# Substitutions in a nanobody directed at a bacterial sulfurtransferase

Target, a bacterial sulfurtransferase: MGFWDFIFGAKKRQIQLFLENDAVILDVRTKKEFDAGAIPNSVHVPLQDLHNHIDKLKAMNTAFVVCCEAGVRASKAVKFLNINNIEATNGGGWHSLAKNYNLMN

Starting nanobody, numbered sequentially along the chain: EVQLVESGGGLVQPGRSLTLSCAASGFTDDNYGMGWYRQAPGKQRELVAIMFGDVTAYADSVKGRFTISRDNAKNSIYLQMNSLRPEDTALYYCAARFDGSEEFYWGQGTQVTVSS

Predicted starting complex, target first:
């Protein structure tokens, strides 16, 4: 087991632990993107609107797995959420997240 | 096309610090890890530090002295090297690898020389 296999596996385990502890999927894509297809039961807050929803997200008292189209917007969102004391991890692109963790069922 | 461009190498005295940078371009998604390798004259290229997302790993010889970090807005990673020793002298390479692939992408390398 090499160092690369370790870090790739560790990230997958981190996301699995979030989901096992009932973390909510937070989709930060645009409304158009979200309406065209999304993970069931995910919460939708476009990245540009995220600052207006911090109190609502805090009130949910949960951790988030954040997704977008390819992971870049999700990375920005996770940083902003963590600064505001909201537990979040980057789940990457929503297609891959849904497939890798069987979230479309 | 994927490209990795290192910068920040140089000549420094033992005990000093240096920061290496690697700018990445040409990636279409974020399903890749990045890291640093080094090769001293006459030796095999060895892993220094790697990261994927917020998960990191370090070679034992650099733990506590070196820190890898990233700036996703600039698609760049950094290697903060503190308490440098003559044994850290090497050509430092930025590397990238997709999850599930054995193929590496390499930069051209940046020289770090630690000498009095």
């Amino acid at each position: 087991m090499g160092f690369w296999d370790f870090i790739f596996g560790a990230k997958k385990r981190q996301i699995q632990l979030f989901l096992e502890n009932d973390a909510v999927i937070l989709d930060v894509r645009t409304k158009k993107e979200f309406d065209a297809g999304a993970i069931p039961n995910s919460v939708h807050v476009p990245l540009q609107d995220l600052h207006n929803h911090i109190d609502k997200l805090k009130a949910m008292n949960t951790a988030f797995v954040v997704c977008c189209e390819a992971g870049v917007r999700a990375s920005k969102a996770v940083k902003f959420l963590n600064i505001n004391n909201i537990e979040a991890t980057n789940g990457g692109g929503w297609h891959s997240l849904a497939k890798n963790y069987n979230l479309m069922n | 096309e994927v490209q990795l461009v290192e910068s920040g190498g140089g000549l420094v005295q033992p005990g000093r610090s240096l920061t290496l940078s690697c700018a990445a371009s040409g990636f279409t998604d974020d399903n890749y890890g990045m890291g640093w390798y080094r090769q001293a004259p006459g030796k095999q290229r060895e892993l220094v530090a790697i990261m994927f997302g917020d998960v990191t790993a370090y070679a034992d010889s650099v733990k506590g002295r070196f820190t890898i970090s990233r700036d996703n807005a600039k698609n760049s990673i950094y290697l903060q090297m503190n308490s440098l020793r003559p044994e850290d002298t090497a050509l430092y390479y930025c590397a990238a690898r997709f999850d599930g692939s054995e193929e590496f992408y390499w930069g051209q390398g940046t020289q770090v020389t630690v000498s009095s």

All structures and outcomes described here were computed rather than measured, and remain unverified predictions.

## CDR2 and CDR1 around target I7, F8 and K11

With G53D in CDR2 of the starting nanobody, predicted binding improved. The glycine had made no stable contact with the target, whereas the aspartate lay against target K11 and formed a salt bridge with it. A second carboxylate near this lysine, alongside binder D54, probably explained the gain, although binder N72 lost its packing against target S75. G53D was carried forward.

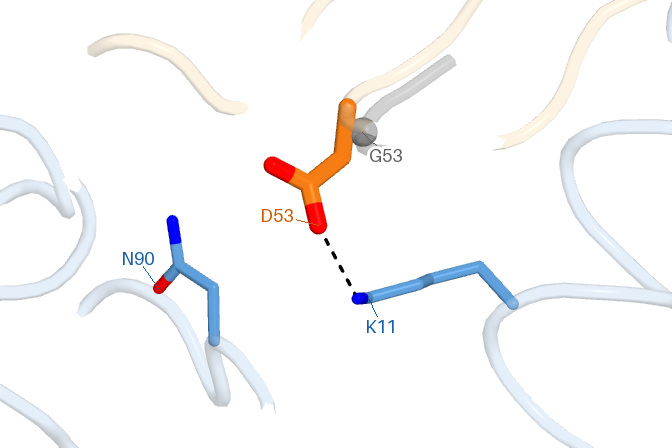
G53D with target K11 and N90, showing the old side chain in gray, the new one in orange and target residues in blue. Throughout, dashed lines are the polar contacts of just the one model drawn; the description keeps to bonds found in a majority of the models.

With Y32S in CDR1, the modelled association with the target seemed to deteriorate. The tyrosine had only grazed target F8, and the serine made no lasting contact. Binder Y37 and R97 gained packing against target W4 and F8, respectively, while binder V55 lost target A10. The ring may have helped to shape the loop, and Y32 was retained.

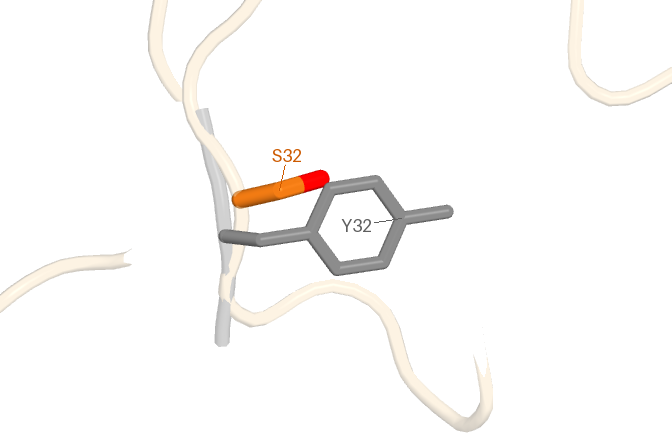
Y32S, with no target residue near enough to be drawn.

The M51F change in CDR2 hurt predicted binding. The methionine had brushed target I7, and the phenylalanine reached target W4 and I7 only marginally, while binder V55 lost its contact with target K11. The rigid ring may have disturbed the loop without adding useful packing, and it was not kept.

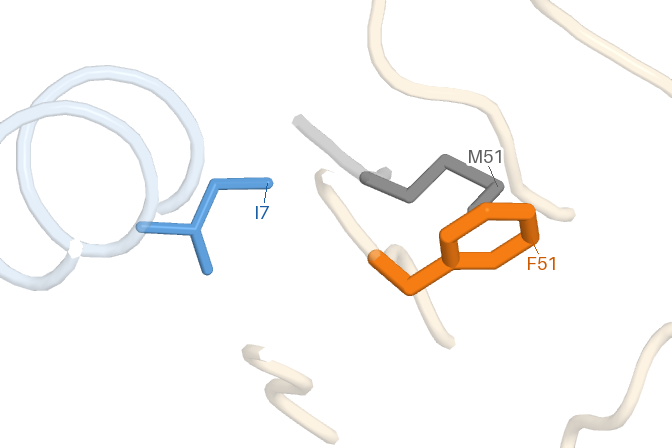
M51F beside target I7.

Relative to the best design so far, D30W in CDR1 made the nanobody a better predicted binder. The aspartate had rested against target loop residues A70 and G71. The tryptophan kept these contacts and the backbone-to-backbone hydrogen bond with A70, and also reached target K11, N90 and G92. Its broad, flat ring probably suited the exposed backbone of these glycine-rich loops. D30W was carried forward.

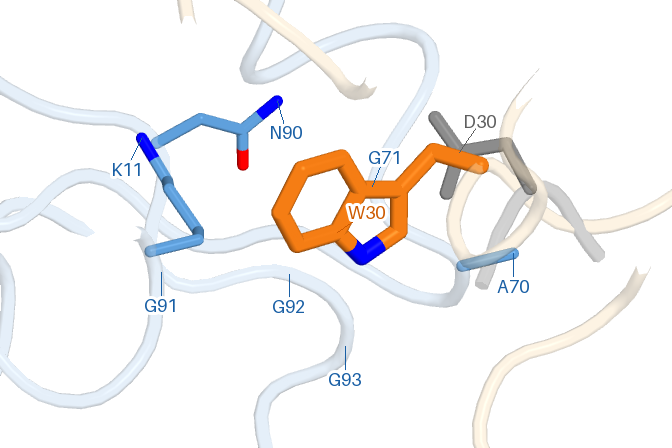
D30W with target K11, A70, G71 and N90 to G93.

## CDR1 and CDR2 along the target helix

Engineered into the best design so far, G33A in CDR1 preserved predicted binding. The glycine had only skimmed target W4 and F8, whereas the added methyl group sat against both rings, and binder A95 also met W4. A small side chain thus appeared to fit, but the extra contacts brought no clear benefit and G33 was retained.

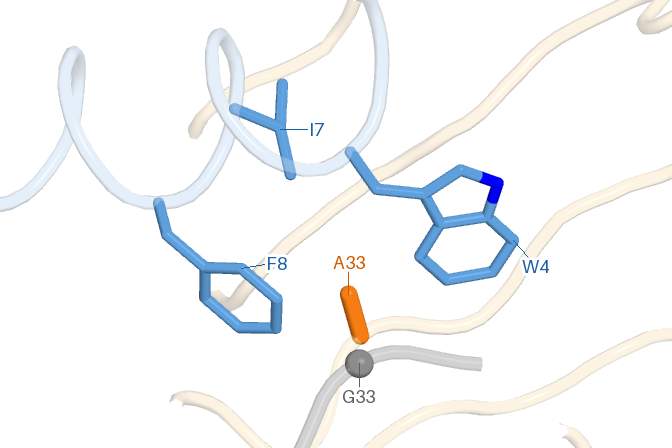
G33A with target W4, I7 and F8.

With G33V in CDR1 and I50N in CDR2, predicted binding weakened sharply. The mutant could not be placed reliably on the target, so its contacts were unknown. Valine may have crowded target W4 and F8, while polar asparagine replaced an isoleucine that had nestled among target F3, W4 and I7. The effects could not be separated, and neither substitution was kept.

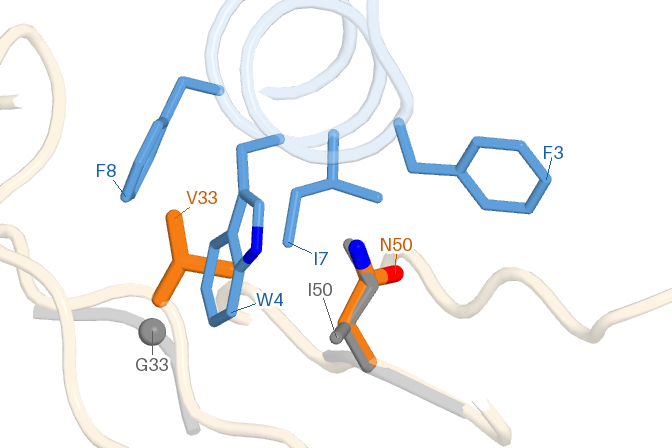
I50N and G33V laid onto the earlier design's pose, with target F3, W4, I7 and F8.

With F52Y in CDR2, the computed association seemed to deteriorate. Both rings contacted target I7, F8 and K11, so the contacts did not explain the loss. One possibility is that the added hydroxyl was poorly accommodated among nonpolar side chains and the aliphatic stem of the lysine. F52 was retained.

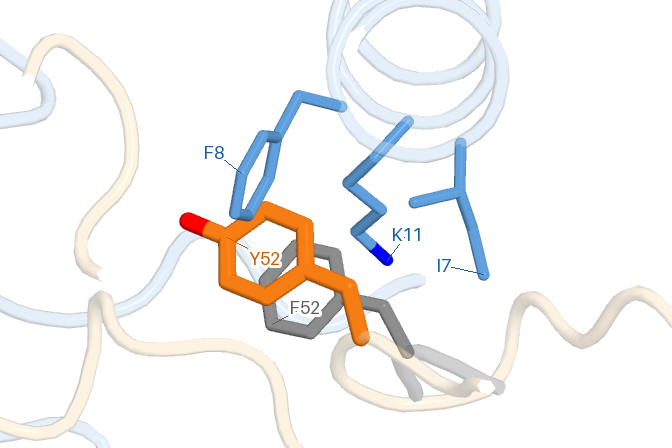
F52Y with target I7, F8 and K11.

The combination of G33N in CDR1 and V55L in CDR2 hurt predicted binding severely. Binder G33 had lain close to target W4 and F8, and binder V55 against target I7, A10 and K11, but no dependable complex emerged for the mutant. A polar amide beside aromatic rings was the more drastic change chemically, though this mutant alone could not assign the loss. Both substitutions were dropped.

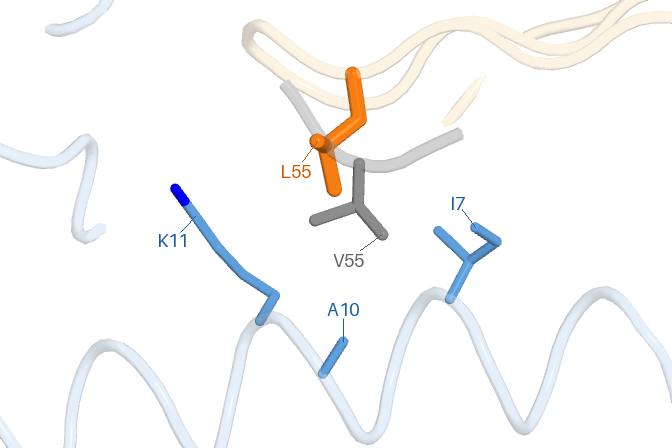
V55L with target I7, A10 and K11.

Relative to the best design so far, V55I in CDR2 together with F98R in CDR3 gave a better predicted binder. Like the valine, the isoleucine lay against target I7, A10 and K11, and binder residue 98 remained in marginal contact with target F8. Isoleucine may have covered the helix more fully, or arginine may have suited a peripheral position better than phenylalanine. Neither could be credited alone, and both were carried forward.

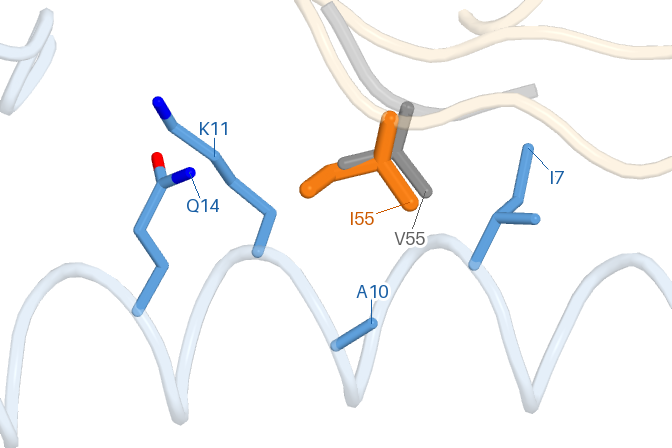
V55I with target I7, A10, K11 and Q14.

Introduced into this design, I50V in CDR2 preserved predicted binding. The shorter side chain still reached target F3, W4 and I7, and binder A57 gained a contact with target F6. This hydrophobic patch apparently accepted either branched aliphatic residue. With no clear gain, I50 was retained.

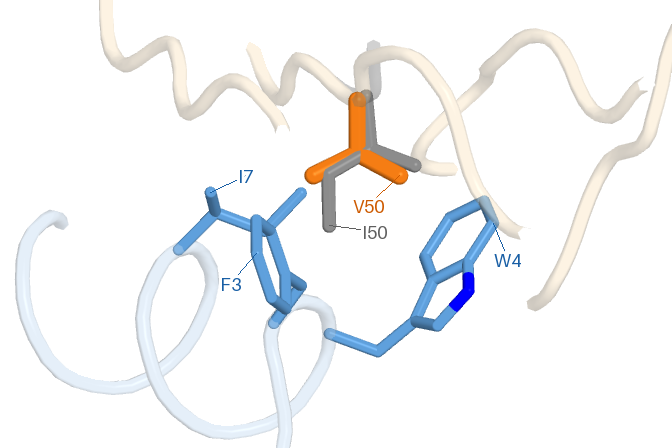
I50V with target F3, W4 and I7.

## Charged contacts of CDR2 and CDR3

With D54G and A57G in CDR2, predicted binding weakened. Binder D54 had formed a salt bridge with target K11 and a hydrogen bond with target Q14, and glycine supplied neither. At binder position 57, slight contact with target F3 and I7 shrank to I7 alone. The lost polar interactions were a plausible cause, but the paired glycines may also have made the loop more flexible. Neither was kept.

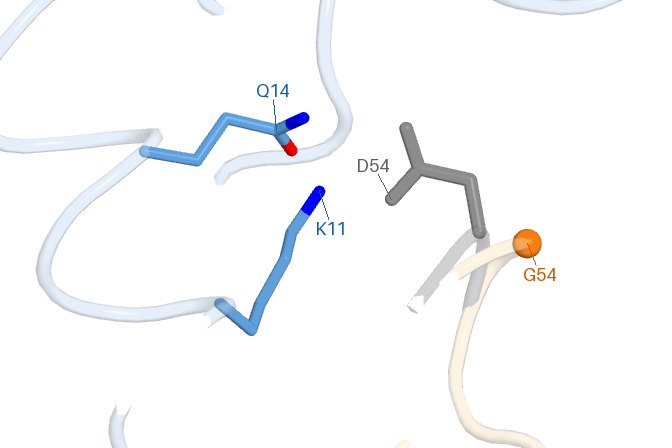
D54G with target K11 and Q14.

With R97I and D99I in CDR3, the modelled association seemed to deteriorate greatly. Binder R97 had formed a salt bridge with target D5 while lying against W4 and F8, and binder D99 had paired with target K12 while contacting F8. The isoleucines kept only nonpolar contact, I97 with W4 and I99 with F8. The backbone hydrogen bond between binder W30 and target A70 also disappeared. Hydrophobic contact apparently could not replace the charge pairing, and the mutant was set aside.

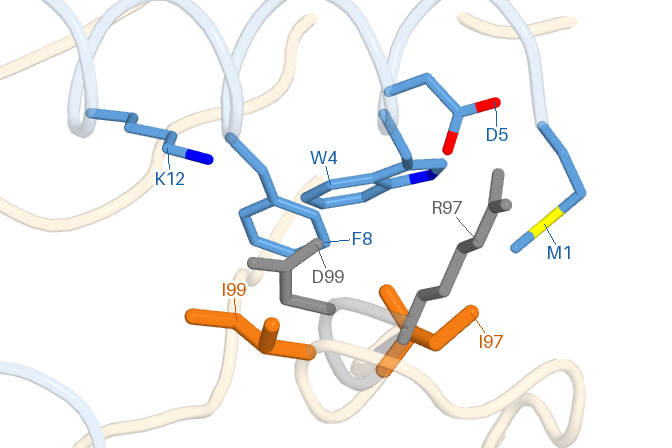
R97I and D99I with target M1, W4, D5, F8 and K12.

The D99Y change, made alone in CDR3, hurt predicted binding. Tyrosine maintained the contact with target F8 but gave up the salt bridge with target K12. This suggested that a negative charge was worth more here than an aromatic ring, even beside a phenylalanine. D99 was retained.

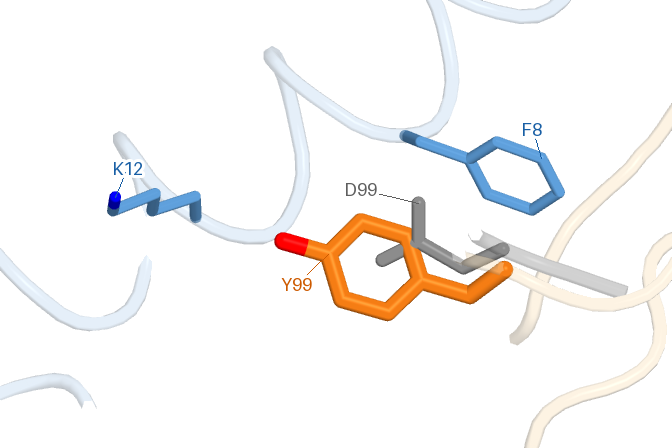
D99Y with target F8 and K12.

## Positions around target F3, W4, I7 and F8

Relative to the best design so far, F104D in CDR3 made the nanobody a roughly equivalent predicted binder. The phenylalanine had rested on target W4, which the aspartate scarcely reached. Binder Y37 also lost its hydrogen bond to W4, while binder A57 gained contact with target F6. The lost interactions were perhaps dispensable or offset by the new one. F104D was not adopted.

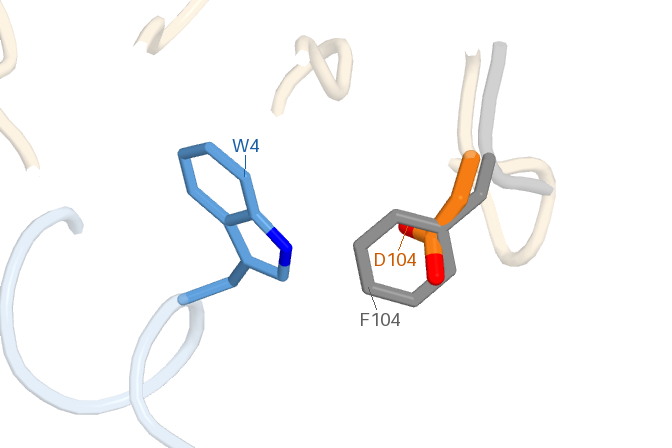
F104D beside target W4.

Engineered together into the best design so far, F52Y and Y58H in CDR2 loosened predicted binding. Binder residue 52 still met target I7, F8 and K11, and residue 58 still only grazed target F3, so the contacts offered no explanation. The result agreed with that for F52Y alone and left the contribution of Y58H unresolved. Neither was kept.

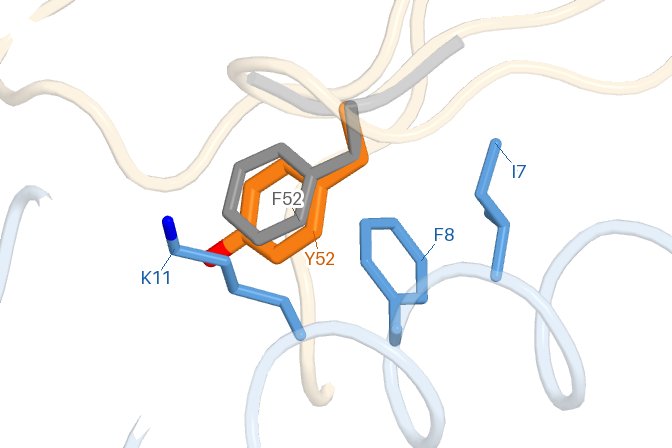
F52Y in the double mutant, with target I7, F8 and K11.

With G35Y in CDR1, predicted binding weakened drastically. The glycine had lain just within reach of target W4, and the mutant had no trustworthy bound arrangement. A bulky ring here probably intruded on the space occupied by that tryptophan, and G35 was retained.

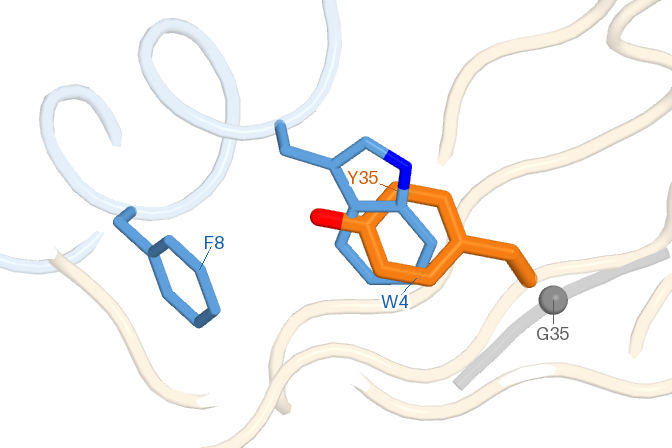
G35Y laid onto the earlier design's pose, with target W4 and F8.

With A96W in CDR3, the computed association seemed to deteriorate severely. Neither residue made stable contact with the target, and a new hydrogen bond between binder N72 and target S75 did not explain the loss. Tryptophan at the base of CDR3 may have strained the loop carrying binder R97 and D99. A96 was retained.

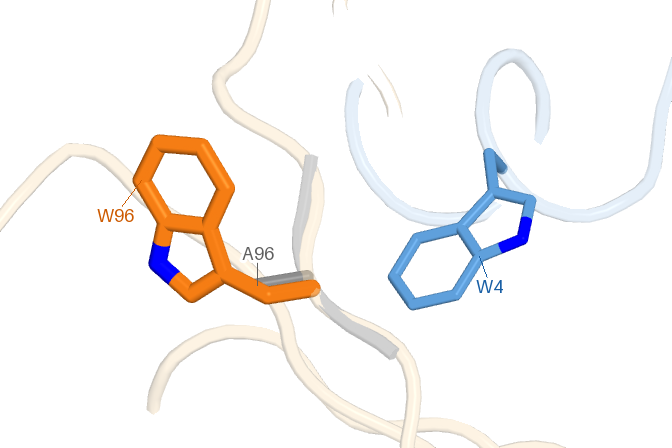
A96W with target W4.

The I55L change in CDR2 was neutral for predicted binding and was not adopted. Leucine contacted target I7, A10 and K11 as isoleucine had, although binder D54 lost its salt bridge with K11. This tolerance of leucine suggested that G33N had been the main liability in the earlier G33N and V55L mutant.

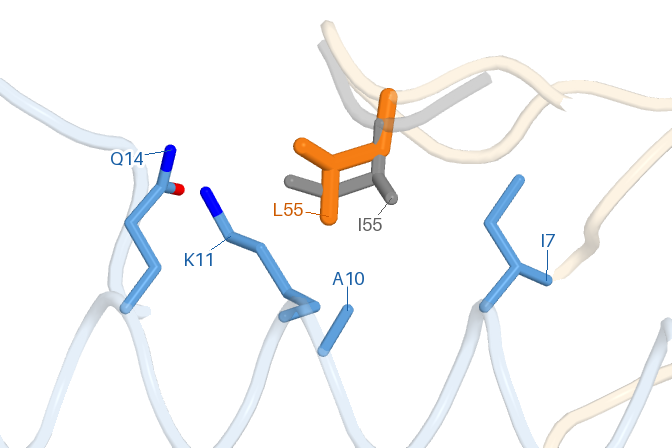
I55L with target I7, A10, K11 and Q14.

Relative to the best design so far, G33K in CDR1 made the nanobody a far poorer predicted binder. Glycine had lightly contacted target W4 and F8, whereas the lysine mutant could not be positioned with confidence and was discarded. Taken with the tolerated alanine and the double mutants containing valine or asparagine, this pointed to a space that admitted little more than a methyl group.

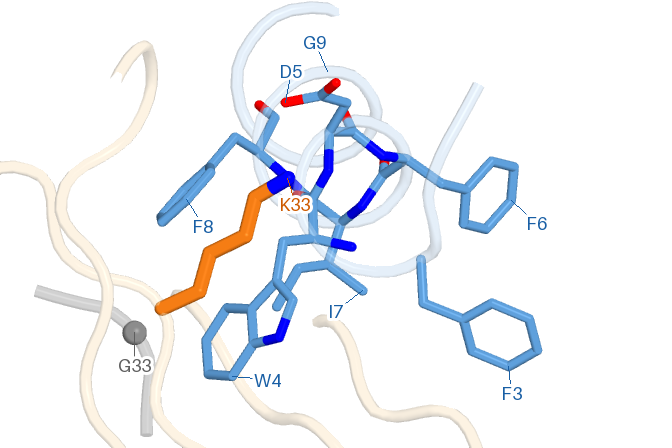
G33K laid onto the earlier design's pose, with target F3 to G9.

## The whole interface

The best design overall carried D30W, G53D, V55I and F98R. It was predicted to bind far better than the starting nanobody, and its interface was modelled with moderate confidence.

Final sequence: EVQLVESGGGLVQPGRSLTLSCAASGFTDWNYGMGWYRQAPGKQRELVAIMFDDITAYADSVKGRFTISRDNAKNSIYLQMNSLRPEDTALYYCAARRDGSEEFYWGQGTQVTVSS

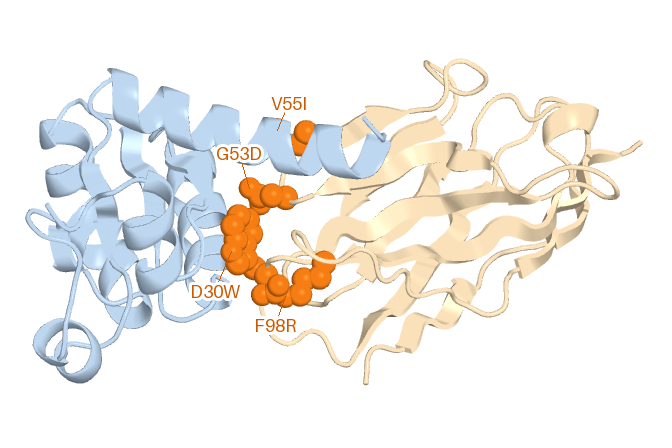
The final complex, with the target in pale blue, the binder in pale orange and side chains that differ from the start as orange spheres.

The predictions favored a hydrophobic surface against target F3, W4, I7, F8 and A10. The binder supplied it through framework L47, isoleucine or valine at 50, phenylalanine rather than tyrosine at 52, and an aliphatic residue such as isoleucine or leucine at 55. Around this core they favored complementary charges, with binder D53 and D54 facing target K11, binder R97 facing target D5, and binder D99 facing target K12. Tryptophan at binder position 30 extended the interface onto the target's glycine-rich loops, whereas binder F104 appeared replaceable.

The predictions disfavored trading the salt bridges of CDR3 for hydrophobic contact, and likewise disfavored serine at binder position 32 or phenylalanine at 51, despite their scant contact with the target. They strongly favored keeping the binder small at 33 (glycine or alanine), 35 (glycine) and 96 (alanine), and avoiding bulky side chains there.